Minibinder variants against a YjbQ family protein

A tryptophan on one of the target's helices was the most distinctive residue of this site, with side chains from both binder helices gathered around it. The target was a YjbQ family protein from Emiliania huxleyi.

Target sequence, possibly a single domain: ITLVDLMPHIRRVLAASGLRDGSVNIISRHTTTAITINEWESRLARDLKSWLLQLAPPDDRSAALEAWRAQEPINAHSHLACMLLGSSECVPCVGGELVLGQWQSVMLVDLDGPRARTVGIQCLG

Starting binder, 66 residues: GITIRPEKKPGGLVYLHIRMPKGVPSSVAYMYAYLLANAESEEERKEIERIFEQLKEKYAKENAQQ

Folding the sequences together gives this model.
Amino acid sequence: ITLVDLMPHIRRVLAASGLRDGSVNIISRHTTTAITINEWESRLARDLKSWLLQLAPPDDRSAALEAWRAQEPINAHSHLACMLLGSSECVPCVGGELVLGQWQSVMLVDLDGPRARTVGIQCLG
Amino acid sequence: GITIRPEKKPGGLVYLHIRMPKGVPSSVAYMYAYLLANAESEEERKEIERIFEQLKEKYAKENAQQ
Repeated sequence: ITLVDLMPHIRRVLAASGLRDGSVNIISRHTTTAITINEWESRLARDLKSWLLQLAPPDDRSAALEAWRAQEPINAHSHLACMLLGSSECVPCVGGELVLGQWQSVMLVDLDGPRARTVGIQCLG
Repeated sequence: GITIRPEKKPGGLVYLHIRMPKGVPSSVAYMYAYLLANAESEEERKEIERIFEQLKEKYAKENAQQ
């Protein structure tokens, strides 16, 4: 599980857009990636990863081996974590600034990487 | 490391194309460890290992297309 701080990239996109007042929508374009807003802090990141890894992997050996032989390893837990965290966030923009608290960062959570990933950022106003 | 390439789109949209370091997905690594730990014969273990090599090549090719 990999976390990516999107804030520098969101701010760069916002600045280039010239948007003053409106909203910024952020979406991960995959079923095993999530967008969330919380503190960007290394201890919290470790706790999040540890907590998400407790979502049950398969405990049925027969089903697991069948999926392995089909080259389709079970990743239902990554999809469930994505549903729990959410795929998108919408952040208000006022006076050219994102309406976020001091400790809030928008981040990507890659629940089944490494893989190529796409995040959409849309400035509306 | 992680690389991020922006692509400007119509409608005020920008895509961030995020390239991760090479490797297998975490689901693949976890399943491999689980199946090896629960293998019921040497023949089954060899099969699990062979399929893992095939999966590594699959994801190596996928990552190279980025």

The binder's helices surrounded target Trp68, while its second strand paired with the target strand running from Arg117 to Cys123. All structures and effects on binding were computed, not measured. Each variant introduced mutations into the template, the best binder so far.

1. Glycine 23 to glutamine, glutamate 40 to leucine, isoleucine 48 to leucine and glutamine 66 to alanine were together predicted to weaken binding and were dropped. Binder loop position 40 lost its salt bridge to target Arg61, and helical position 48 its backbone hydrogen bond to target Trp68. Neither loss was tested alone.

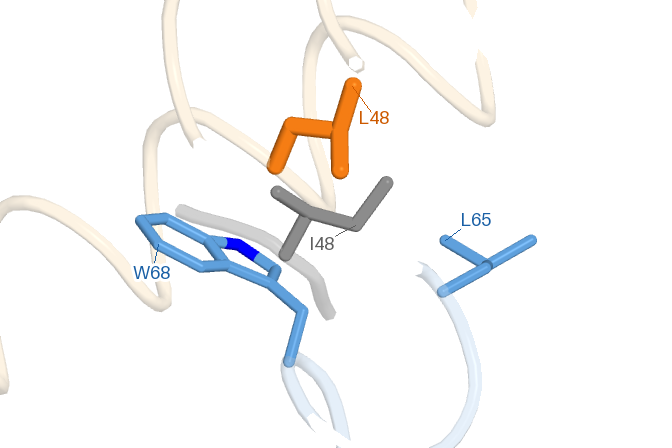
Isoleucine 48 to leucine beside target Leu65 and Trp68, with the old side chain gray, the new one orange and target residues blue. The close-ups each come from a single predicted structure, whose polar contacts are dashed; the text counts only contacts that most of the models share.

2. Phenylalanine 52 to tyrosine with tyrosine 59 to phenylalanine left predicted binding about the same, so the template stayed. Either ring at position 52, in the second helix, lay against target Trp68, suggesting that the hydroxyl mattered little.

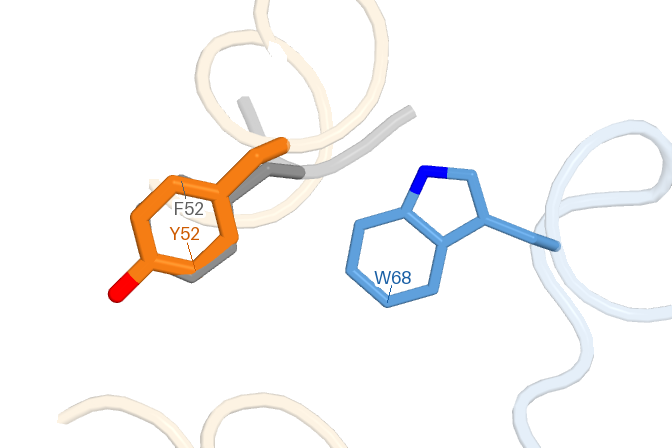
Phenylalanine 52 to tyrosine beside target Trp68, with the old binder overlaid on the new pose.

3. Isoleucine 18 to valine, tyrosine 32 to asparagine, tyrosine 34 to proline and glutamate 40 to asparagine were predicted to be harmless, without displacing the template. Binder Val18 preserved the strand pairing with target Arg117. The salt bridge from position 40 to target Arg61 vanished again, so it was probably dispensable.

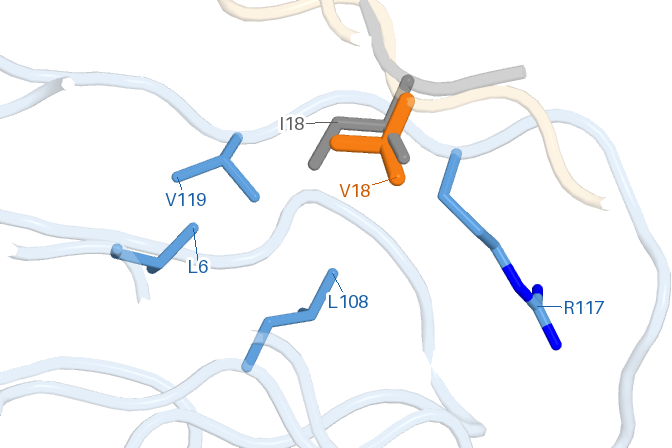
Isoleucine 18 to valine among target Leu6, Leu108, Arg117 and Val119.

4. Leucine 16 to tryptophan and methionine 20 to glutamate made little difference in silico and were not kept. The larger ring on the binder's strand reached target Arg12 and Val13, but binder Glu20 put a negative charge near target Asp110. Added packing and repulsion may have cancelled.

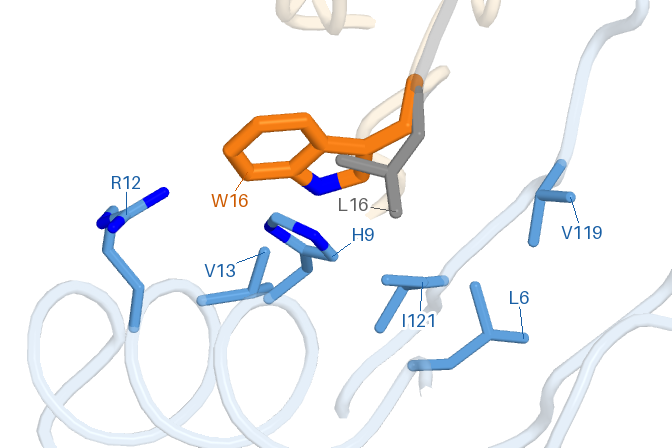
Leucine 16 to tryptophan near target His9, Arg12, Val13 and Ile121.

5. With tyrosine 34 to phenylalanine and asparagine 63 to glutamine, the variant was predicted to bind more tightly and became the template. In the first helix, Phe34 stayed against target Ala64 but left Arg61. In the second, the longer Gln63 rested on target Arg115, where asparagine had only grazed Pro114. Either mutation could have supplied the gain.

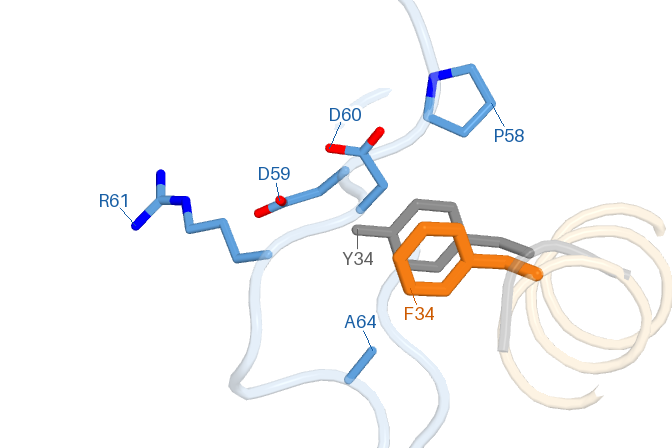
Tyrosine 34 to phenylalanine near target Asp60, Arg61 and Ala64.

6. Methionine 20 to glutamine plus glutamate 49 to lysine was predicted to strengthen binding, and both were carried forward. The binder's loop methionine had simply leaned on the target, whereas glutamine hydrogen-bonded to target Asp110 and the Arg115 backbone. A neutral amide plausibly suited this polar spot, although binder Lys49, with no lasting target contact, may also have contributed.

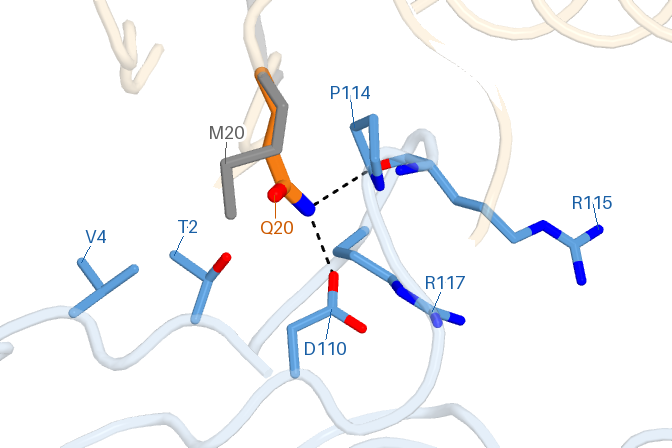
Methionine 20 to glutamine near target Asp110, Pro114 and Arg115.

7. The variant with methionine 31 to isoleucine and isoleucine 51 to leucine underperformed in silico and was discarded. Binder Leu51 still met target Trp68 and Arg69. Position 31, in the first helix, kept target Trp68 but traded Ala64, Pro73 and Ile74 for Pro58, suggesting that flexible methionine fitted better than a shorter, branched residue.

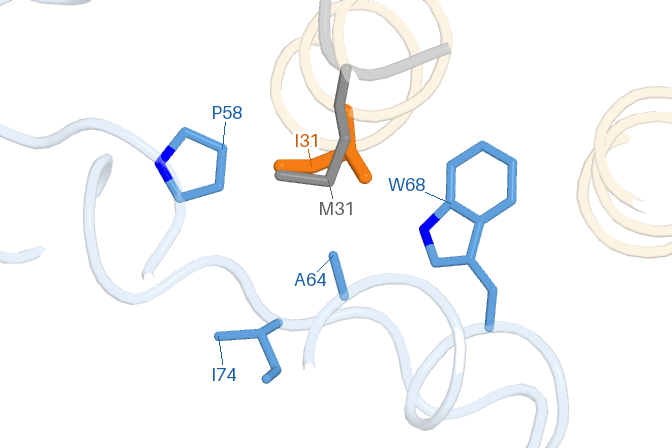
Methionine 31 to isoleucine among target Pro58, Ala64, Trp68 and Ile74, with the old binder overlaid.

8. Valine 14 to glycine and glutamine 63 to histidine were predicted to be harmful as a pair, leaving the template unchanged. Glycine kept the strand's backbone bond to target Ile121 but had no side chain to cover target Val13. Binder position 63 also shifted from target Arg115 and Ala116 to Pro114.

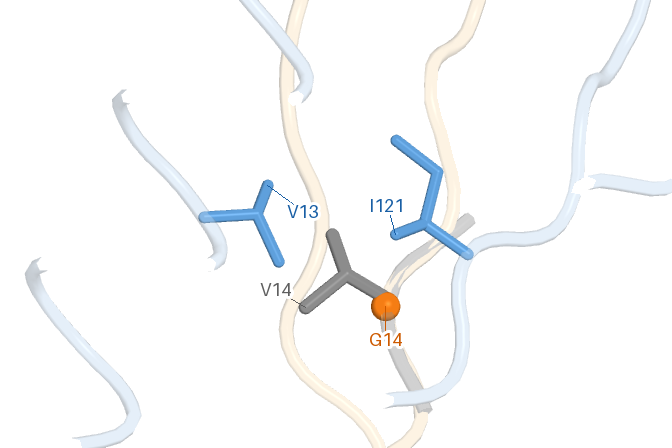
Valine 14 to glycine beside target Val13 and Ile121.

9. Valine 24 to lysine with glutamate 47 to glutamine was predicted to weaken binding greatly and was not adopted. In the second helix, position 47's salt bridge to target Arg69 became a hydrogen bond, so the charge may have mattered. Loop position 24 only skimmed the target either way, although nearby binder Ser26 lost a hydrogen bond to target Asp112.

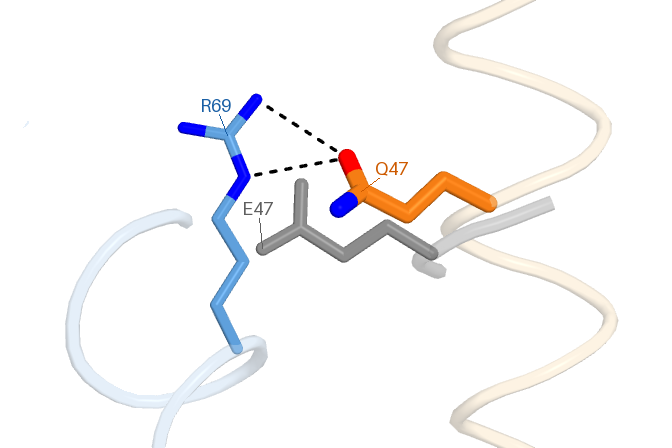
Glutamate 47 to glutamine beside target Arg69, with the old binder overlaid.

10. Glycine 23 to glutamate, isoleucine 51 to valine, glutamate 62 to proline and glutamine 63 to methionine gave a variant predicted to bind more weakly, and the template stood. The shorter binder Val51 no longer reached target Arg69. Binder positions 62 and 63 released target Arg115 and Ala116, giving up a salt bridge, and proline may have disturbed the second helix.

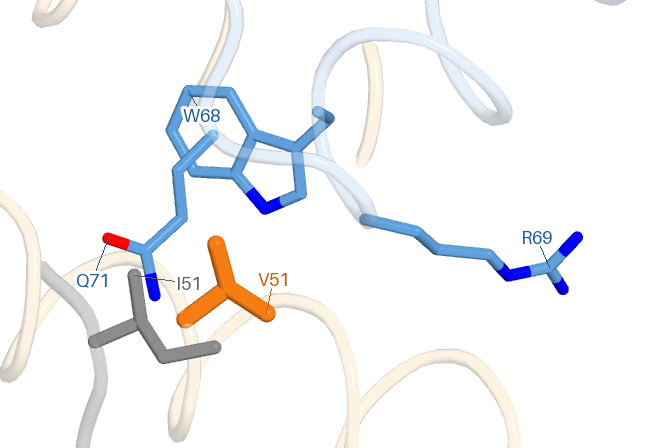
Isoleucine 51 to valine near target Trp68, Arg69 and Gln71.

11. Valine 14 to alanine, glutamine 20 to leucine, isoleucine 48 to leucine and lysine 58 to arginine underperformed in silico and were set aside. Binder positions 14, 48 and 58 kept their partners. Nonpolar Leu20 could not reproduce glutamine's hydrogen bonds to target Asp110 and Arg115, one possible cause.

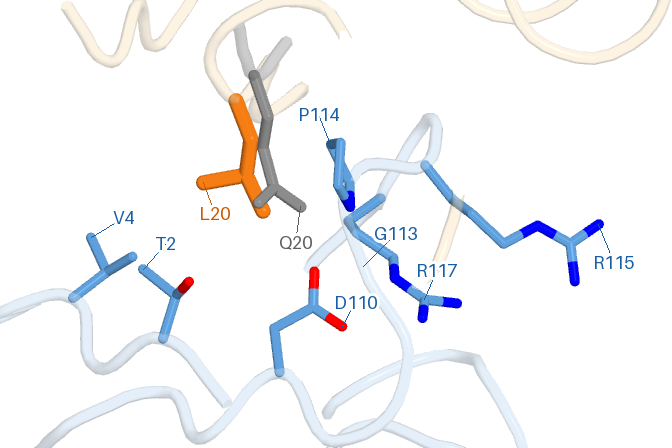
Glutamine 20 to leucine near target Thr2, Asp110, Pro114 and Arg115.

12. Phenylalanine 34 to tyrosine and glutamine 63 to asparagine, both reversions, were predicted to be very harmful together, so the template remained. Binder Tyr34 gained a hydrogen bond to the target Arg61 backbone, but the shorter Asn63 lost hold of target Arg115 and Ala116. Binder Tyr59 and Glu62 also lost contacts there, suggesting that the end of the second helix had loosened.

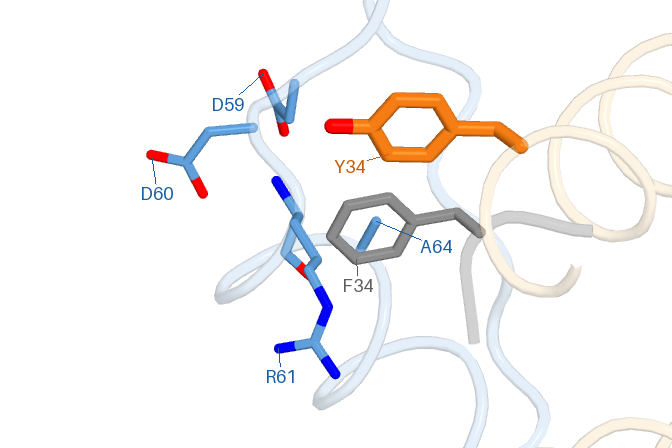
Phenylalanine 34 to tyrosine near target Asp60, Arg61 and Ala64.

13. With isoleucine 4 to leucine, glutamine 20 to histidine, glutamate 47 to asparagine and leucine 55 to isoleucine, the variant was predicted to bind far more weakly and was dropped. Binder His20 lacked the hydrogen bond to target Asp110, and Ile55 lost target Pro73. Binder Asn47 gave up the salt bridge to target Arg69, echoing variant 9, though neither variant isolated that loss.

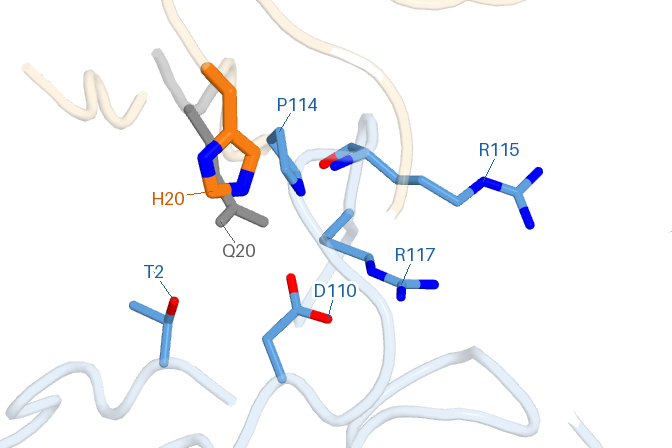
Glutamine 20 to histidine near target Asp110, Pro114 and Arg115.

14. Glycine 12 to asparagine, lysine 22 to aspartate, valine 28 to threonine and phenylalanine 52 to tyrosine jointly outperformed the template in silico and were carried forward. Binder Asn12, in a loop, kept the backbone bond to target Cys123, and Asp22 only brushed target Pro114. Binder Thr28 and Tyr52 remained against target Trp68. The contacts did not explain the gain.

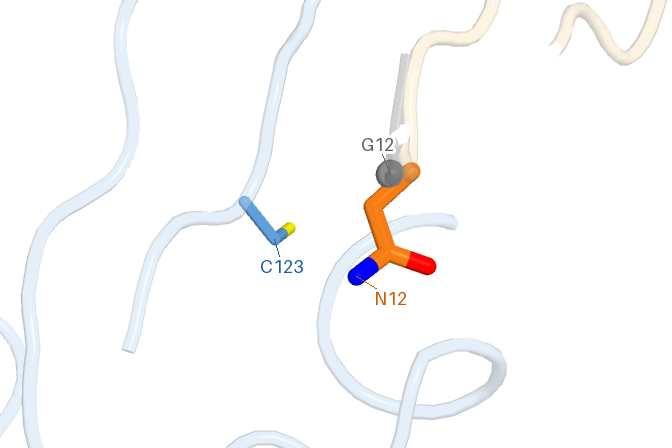
Glycine 12 to asparagine beside target Cys123.

15. Lysine 8 to proline and alanine 33 to proline were predicted to weaken binding and were not retained. Binder Pro8 newly touched target Arg12 and Val13, but the neighbouring binder strand lost contacts with target Thr118 and Gly120. Proline lacks a backbone amide hydrogen and may have strained the first strand or first helix.

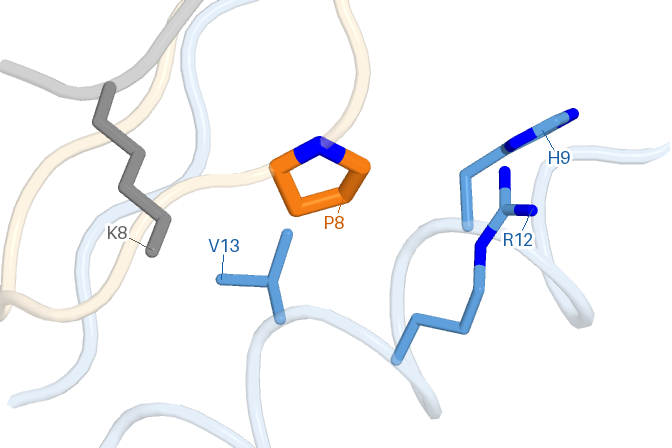
Lysine 8 to proline near target His9, Arg12 and Val13, with the old binder overlaid.

16. Phenylalanine 34 to tyrosine with tyrosine 52 to phenylalanine was predicted to be harmful, and the template stayed. The ring at binder position 34 moved from target Asp60 and Ala64 to Pro58, while position 52 kept target Trp68. Because the exchange at 52 had seemed neutral in variant 2, position 34 was the likelier cause.

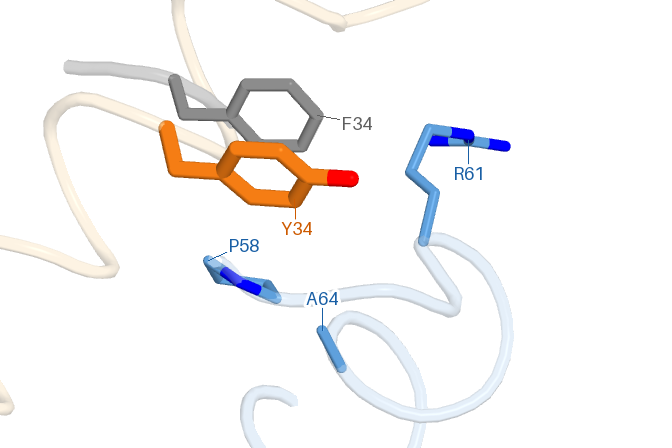
Phenylalanine 34 to tyrosine near target Pro58, Arg61 and Ala64, with the old binder overlaid.

The best design was variant 14, which also carried the mutations of variants 5 and 6. It was predicted to bind far more tightly than the start, with a confidently modelled interface.

Final binder: GITIRPEKKPGNLVYLHIRQPDGVPSSTAYMYAFLLANAESEEERKEIKRIYEQLKEKYAKEQAQQ

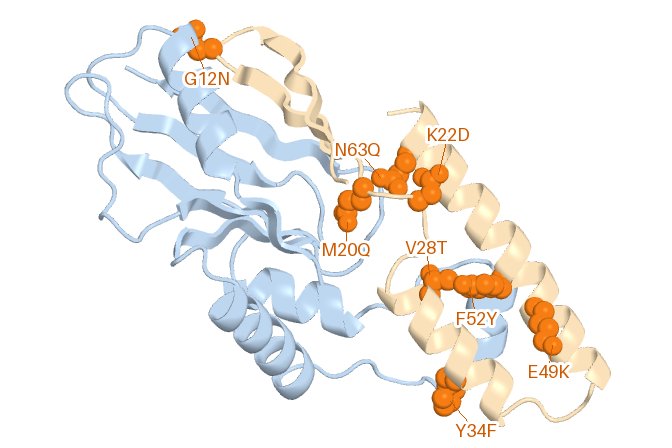
The final complex, with the target pale blue, the binder pale orange and side chains that differ from the start as orange spheres.

The predictions favored a binder that paired its backbone with target Arg117 to Cys123, with nonpolar side chains at binder positions 14, 16 and 18. They also favored surrounding target Trp68 with flexible Met31, aliphatic Leu35, Ile48, Ile51 and Leu55, and an aromatic ring at 52. Elsewhere on the binder, they preferred phenylalanine at 34 against target Ala64, glutamate at 47 for target Arg69, a neutral amide at 20 for target Asp110, and Glu62 and Gln63 against target Arg115 and Ala116. They disfavored removing the charge at 47, shrinking Val14, restoring tyrosine at 34, replacing Gln20 or Gln63, and placing proline at 8, 33 or 62. Because mutations always came in groups, each of these preferences was an inference.